Interviewer: The target is an antibiotic biosynthesis monooxygenase from Gammaproteobacteria: MFIVTVVFEIKPEKLQNFMTEMLLQADNSLLLEPDCHQFDVCQETDEPNRVFLYEVYSNEPAFQVHLASEHFATFSAHTHEWINEKTVNTWLRS

The starting nanobody is: EVQLVESGGGVVQPGGSLRLSCVASRITRKLQAMAWYRQTPGNQRDWLATILRNNNTAYADSVKGRFTVSRDNAKNTVYLQMNSLRPEDTALYYCRDQLYDYWGQGTLVTVSS

Computed backbone of the complex, before any changes:
């Protein structure tokens, strides 16, 4: 399994708008991408504007399909001004 | 940190063509998925096309058949060939790194009679 983790730092005044878009993107990935198996959206317990994603794909090509998807592009276009920082890491599940 | 610079925008008549370029610099890794978007005043950015490192492409329905995305990995450059341009294609055009959320500053395309 190919694992993707993301940490966002979101502008506090846009957090609710971001969470709405983020949850929609998570649902779209699970619905529209057969090789997206898990997409968790989490908020840090003491810092809710810090958002963590845990994403599971069959393999790296499946993640490339996600990056090329229209629903991901739409999410990106809607949210880009609300994001102060984005950190992405990729992993192979042993 | 990758820096993206778009160019090739300008004024063109309806039915005309333009080729946009996006040059990436400060590259610390191979560019993966790269995309083109456009924006009109007062609206959100619209996705147009994505090209993967293996040259697989995806297009929005609104531009399919008229626009072609391509890439030259040796030059770290992505292109958008725009044909059969219409007044509704008037916009600021952006290049984006889909993985790390880097955007260029945009290049203006105006289609007017």
């Amino acid at each position: 399994m190919f694992i993707v983790t993301v940490v966002f730092e979101i502008k506090p005044e846009k957090l609710q708008n971001f969470m709405t878009e983020m949850l929609l993107q998570a649902d779209n990935s699970l619905l529209l991408e057969p090789d997206c198996h898990q997409f968790d959206v989490c908020q840090e317990t003491d810092e809710p504007n810090r958002v963590f994603l845990y994403e599971v794909y069959s393999n790296e090509p499946a993640f490339q399909v996600h990056l090329a998807s229209e629903h991901f592009a739409t999410f990106s276009a809607h949210t880009h001004e609300w994001i102060n920082e984005k950190t992405v890491n990729t992993w192979l599940r042993s | 940190e990758v820096q993206l610079v778009e160019s090739g925008g300008g004024v063109v008549q309806p039915g005309g063509s333009l080729r946009l370029s996006c040059v990436a610099s400060r590259i610390t890794r191979k560019l993966q998925a790269m995309a083109w978007y456009r924006q009109t005043p007062g609206n959100q950015r619209d996705w147009l096309a994505t090209i993967l490192r293996n040259n697989n492409t995806a297009y929005a329905d609104s531009v399919k058949g008229r626009f072609t995305v391509s890439r030259d990995n040796a030059k770290n450059t992505v292109y958008l060939q725009m044909n059969s341009l219409r007044p509704e294609d008037t916009a600021l055009y952006y290049c984006r790194d889909q993985l790390y959320d880097y955007w260029g500053q945009g290049t203006l395309v105006t289609v007017s009679s």

Designer: None of these binders has been made or assayed, so structures and binding effects alike are predictions.

Interviewer: Numbering each chain sequentially, binder T50 in CDR2 rests on target A68, and L99 in CDR3 on target F63 and L67. After T50→A/L99→N, does the nanobody bind more or less avidly?

Designer: Far less avidly, by prediction. No reliable pose emerges. Lost nonpolar packing is a likely cause, though the two mutations cannot be judged separately.

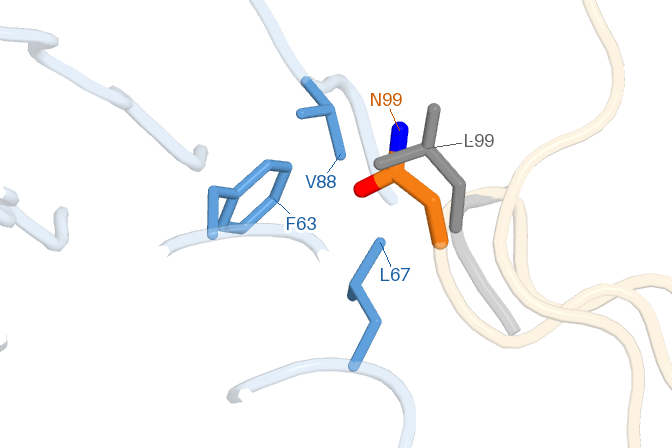
L99→N is shown near target F63, L67 and V88, with the old side chain gray, the new one orange and target residues blue. These views use one predicted model apiece and draw its polar contacts as dashes; the text counts only contacts that most of the models share.

Interviewer: Binder A58 in CDR2 only grazes target A68. Briefly, A58→T and binding?

Designer: Improves it, in the model. Threonine hydrogen-bonds to the backbone of target A68, so its hydroxyl probably turns a glancing contact into an anchor. This variant becomes the working design.

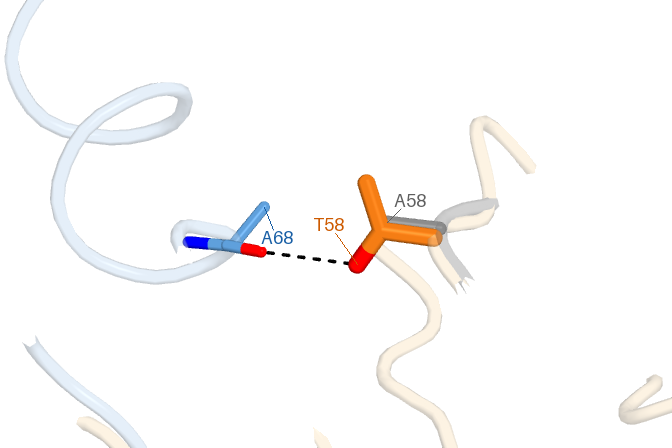
A58→T is shown beside target A68.

Interviewer: Binder A33 in CDR1 sits against target L67. Would A33→G be a gain or a loss for binding?

Designer: A large predicted loss. Glycine keeps no stable contact, although binder Q32 gains a hydrogen bond to target Q64, binder Q98 gains one to the backbone of target L67, and binder L99 reaches target V88. These apparently cannot offset the missing methyl group or a looser loop.

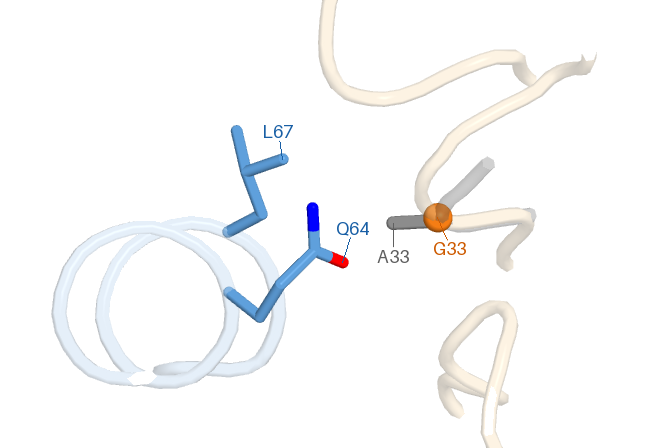
A33→G is shown with target Q64 and L67.

Interviewer: Binder L52 in CDR2 lies against target Q64 and A68. In CDR3, R96 hydrogen-bonds to target S76 near the target's like-charged K86, and Y100 covers target V88. After L52→K/R96→L/Y100→F, is binding tighter or weaker?

Designer: Much weaker, the prediction says, with no dependable placement. Putting charge at a packing site or removing arginine's hydrogen bond could be responsible.

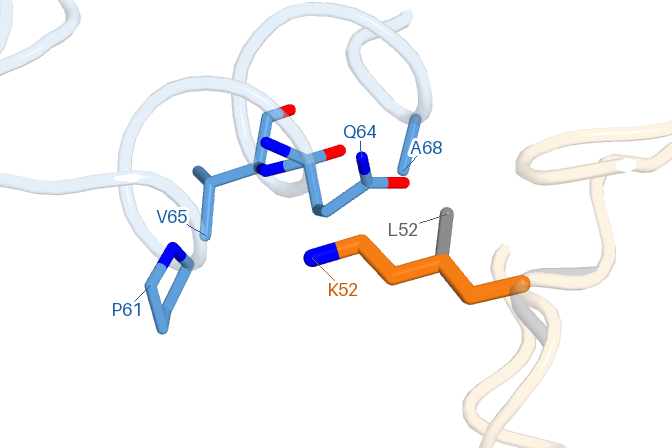
L52→K is overlaid on the earlier design's pose, near target P61, Q64, V65 and A68.

Interviewer: Binder L31 in CDR1 has no lasting target contact. What does L31→I do to binding?

Designer: Essentially nothing, as computed. Isoleucine also stays off the target, which probably explains it. Binder Q32 bonds to target Q64 and binder L99 meets target V88, but the working design stays as it is.

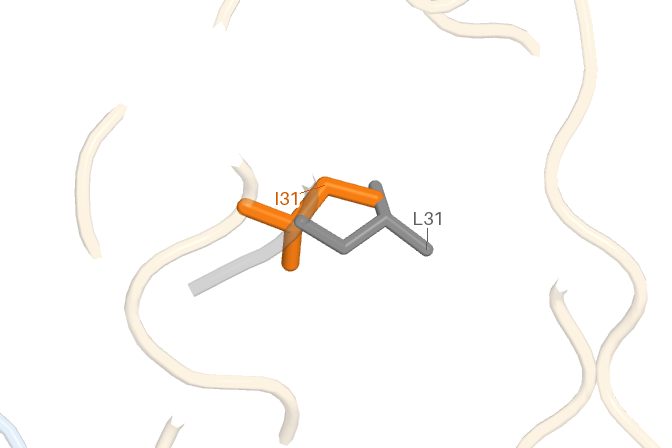
L31→I is shown with no target residue near enough to draw.

Interviewer: With binder L52 on target Q64 and A68, and binder Y100 on target V88, would L52→M/Y100→N be a gain or a loss?

Designer: A large loss is expected. Methionine keeps leucine's partners, while asparagine lets go of the target. That suggests the aromatic ring matters, though methionine may share the blame.

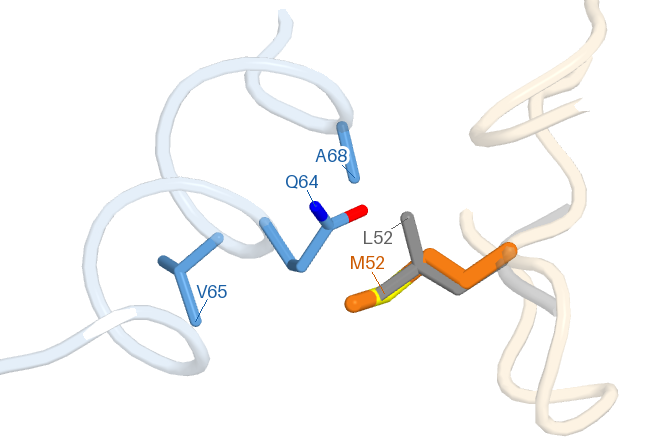
L52→M is shown with target Q64, V65 and A68.

Interviewer: Binder Q32 in CDR1 just brushes target Q64, while binder L52 contacts target Q64 and A68. After Q32→S/L52→I, does the nanobody bind more or less avidly?

Designer: More avidly, by prediction, and both mutations are kept. Serine hydrogen-bonds to target Q64, and isoleucine retains leucine's partners. Binder R53 gains a salt bridge to target E60 and a bond from its backbone to target Q64, while binder L99 picks up target V88. The shorter serine and differently branched isoleucine may together let the loops settle against this helix.

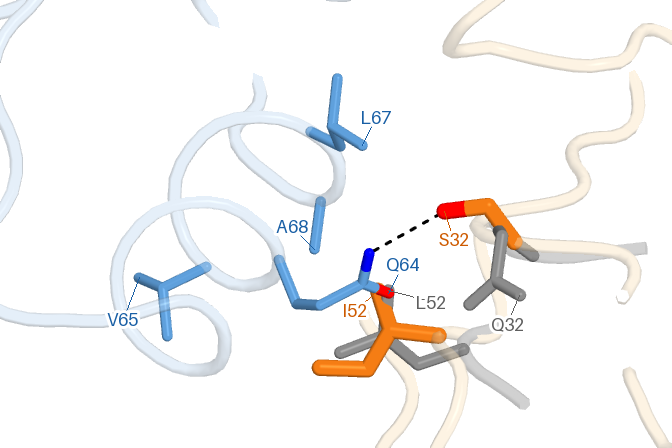
L52→I and Q32→S are shown with target Q64, V65, L67 and A68.

Interviewer: Binder K30 and L31 in CDR1 make no persistent contact, and D101 in CDR3 skims target I83 and K86. Briefly, K30→S/L31→I/D101→G and binding?

Designer: Improves it, as modelled, so all three join the working design. None of the new residues holds the target steadily. Framework Y37 regains a hydrogen bond to the backbone of target A73, and binder L99 leaves target V88. The contacts do not clearly explain the gain.

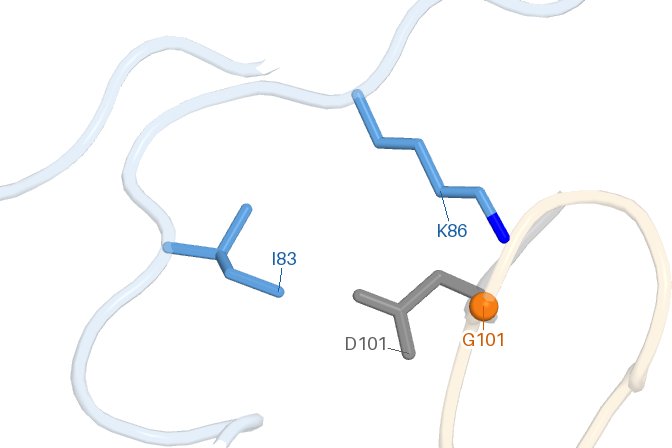
D101→G is shown near target I83 and K86.

Interviewer: Binder R53 in CDR2 engages target E60 and Q64, and binder T58 bonds to target A68. Binder L99 lies on target F63 and L67, its backbone bonded to target K86. Would R53→N/T58→L/L99→Y be a gain or a loss?

Designer: A large computed loss, without a trustworthy pose. The variant removes a charge and a bonding hydroxyl while enlarging a packed side chain, and any of these could hurt.

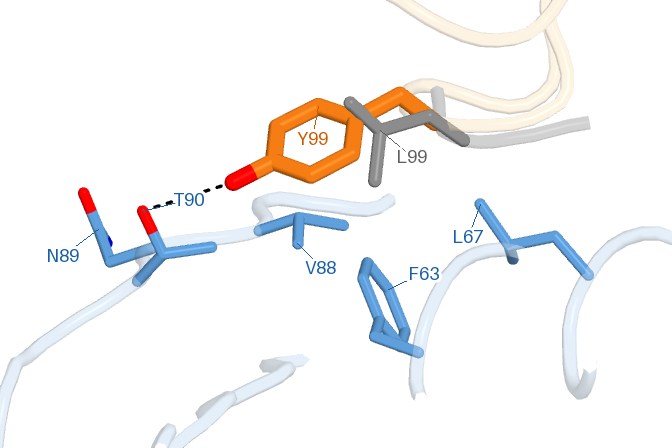
L99→Y is shown with target F63, L67, V88, N89 and T90.

Interviewer: Binder I52 touches target Q64 and A68, alongside the binder's R53 salt bridge and T58 hydrogen bond. After I52→L/R53→S/T58→V, is binding tighter or weaker?

Designer: Much weaker, in the model. Leucine keeps the same partners, but serine loses target E60 and scarcely reaches Q64, while valine only grazes target A68. Valine resembles threonine in shape but has no hydroxyl, so the lost polar links are plausible culprits.

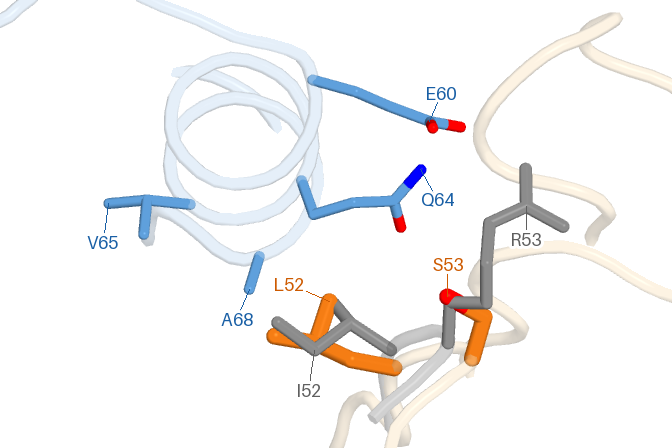
I52→L and R53→S are shown with target E60, Q64, V65 and A68.

Interviewer: Binder L99 still nestles against target F63 and L67. What does L99→Y alone do to binding?

Designer: Impairs it severely, by prediction, leaving no convincing pose. The site probably cannot fit a bulky ring with a polar tip. This mutation could by itself account for the earlier loss in the variant containing it.

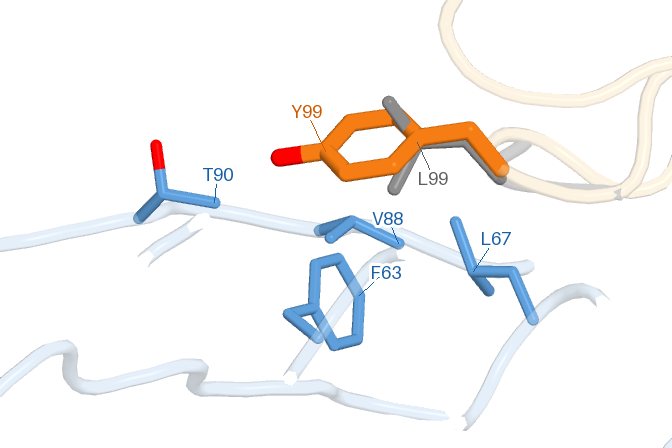
L99→Y is overlaid on the earlier design's pose, near target F63, L67, V88 and T90.

Interviewer: Binder S32 and T58 hydrogen-bond to target Q64 and A68 respectively, and binder Y100 rests on target V88. Would S32→N/T58→I/Y100→K be a gain or a loss?

Designer: A large predicted loss, and the binding geometry becomes uncertain. Isoleucine cannot make threonine's bond, asparagine changes serine's reach, and lysine brings charge to a nonpolar contact. Each may contribute.

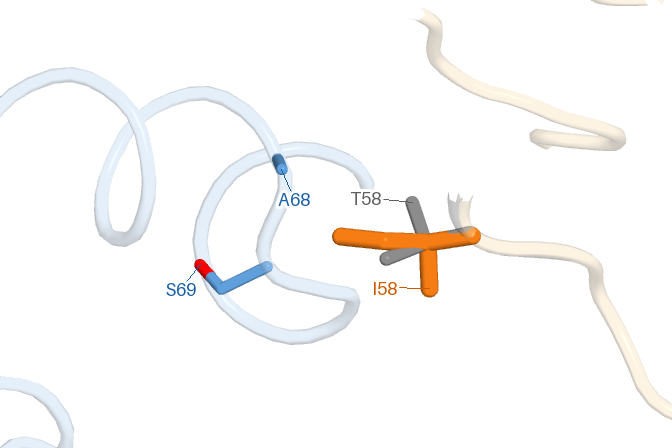
T58→I is overlaid on the earlier design's pose, beside target A68 and S69.

Interviewer: The methyl of binder A33 meets target L67. After A33→D, does the nanobody bind more or less avidly?

Designer: Far less avidly, the model suggests, and no credible complex forms. Burying a carboxylate against leucine is probably costly. Taken with glycine, this points to a need for a small nonpolar side chain.

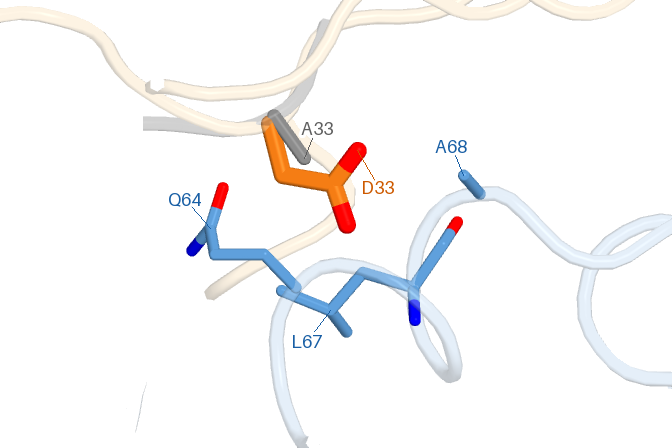
A33→D is overlaid on the earlier design's pose, near target Q64, L67 and A68.

Interviewer: Binder R53 pairs with target E60, and both touches and bonds to target Q64. Briefly, R53→K and binding?

Designer: No appreciable predicted effect. Lysine preserves all those interactions, suggesting that either long, positive side chain serves. The working design keeps arginine.

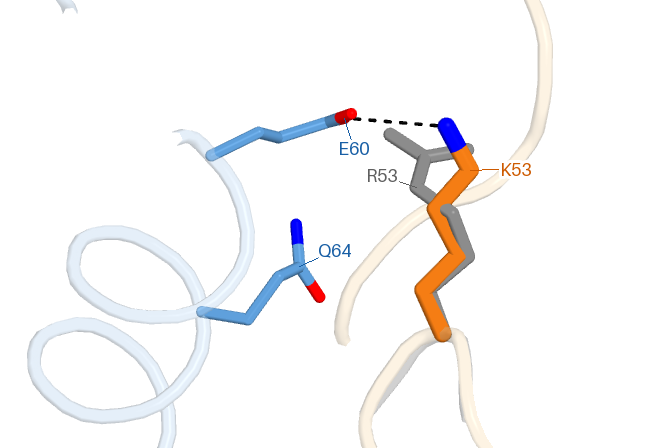
R53→K is shown with target E60 and Q64.

Interviewer: Binder T50 contacts target A68, binder I52 target Q64 and A68, and binder L99 target F63, L67 and K86. Would T50→F/I52→M/L99→E be a gain or a loss?

Designer: A large loss, as computed. Phenylalanine adds target S69, E70 and A73, methionine adds target V65, and glutamate keeps leucine's partners. Binder A33 and Q98 gain hydrogen bonds, but binder Y37 and T58 lose theirs to the target backbone. Added bulk may shift the interface, and glutamate probably suits the hydrophobic patch poorly.

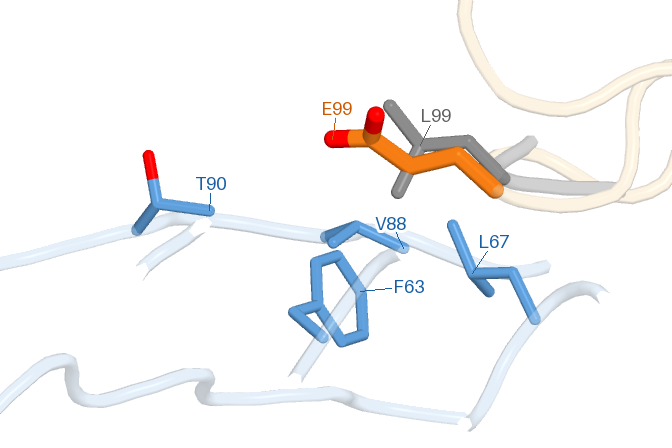
L99→E is shown with target F63, L67, V88 and T90.

Interviewer: Binder S32 bonds to target Q64, binder A33 touches target L67, and binder R96 bonds to target S76 near K86. After S32→F/A33→S/R96→E, is binding tighter or weaker?

Designer: Much weaker, by prediction. Phenylalanine spreads over target E60, F63, Q64 and L67, serine keeps target L67, and glutamate bonds to target S76 without the charge repulsion. Yet binder Y37 and R53 lose hydrogen bonds, and binder I52 leaves target A68. The ring may displace its neighbours, though its effect is not isolated.

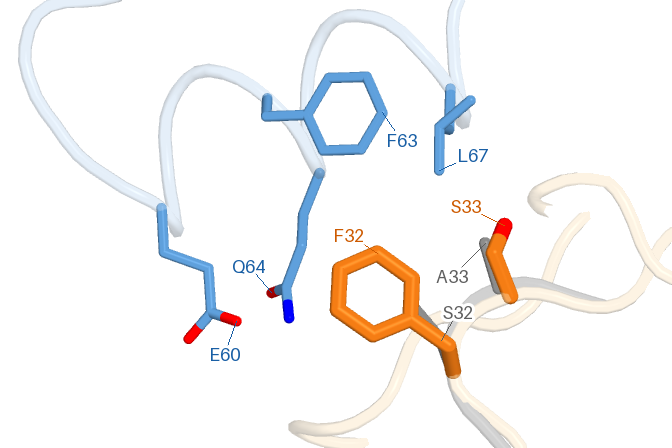
S32→F and A33→S are shown with target E60, F63, Q64 and L67.

Interviewer: Which design comes out best overall?

Designer: The one carrying K30→S/L31→I/Q32→S/L52→I/A58→T/D101→G, predicted to bind far better than the start and with a confidently modelled interface: EVQLVESGGGVVQPGGSLRLSCVASRITRSISAMAWYRQTPGNQRDWLATIIRNNNTTYADSVKGRFTVSRDNAKNTVYLQMNSLRPEDTALYYCRDQLYGYWGQGTLVTVSS

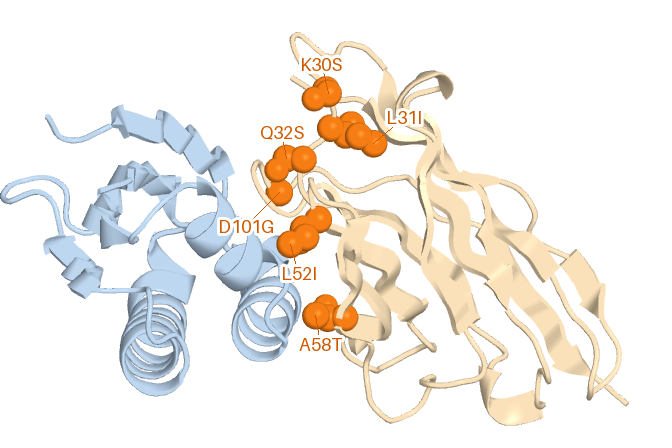
The final complex is shown with the target pale blue, the binder pale orange and side chains that differ from the start as orange spheres.

Interviewer: What does this target want from a binder?

Designer: The predictions favor closely fitted nonpolar groups around target F63 and L67, namely alanine at binder position 33 and leucine at 99. They also favor threonine at 58, bonding to the backbone of target A68, and arginine or lysine at 53, facing target E60. Serine at binder 32 and isoleucine at 52 around target Q64, and tyrosine at binder 100 over target V88, have support only from combined mutations.

Binder T50, R96 and Q98 add contacts with target A68, S76 and F72 respectively, while framework Y37, Q44, R45, W47 and W103 hold the target's helical stretch from E70 to H80.

The predictions argue against glycine or aspartate at binder 33 and tyrosine at 99. Less directly, they discourage polar replacements at 99, bulky rings at 32 or 50, and trading the established hydrogen bonds for broader contact.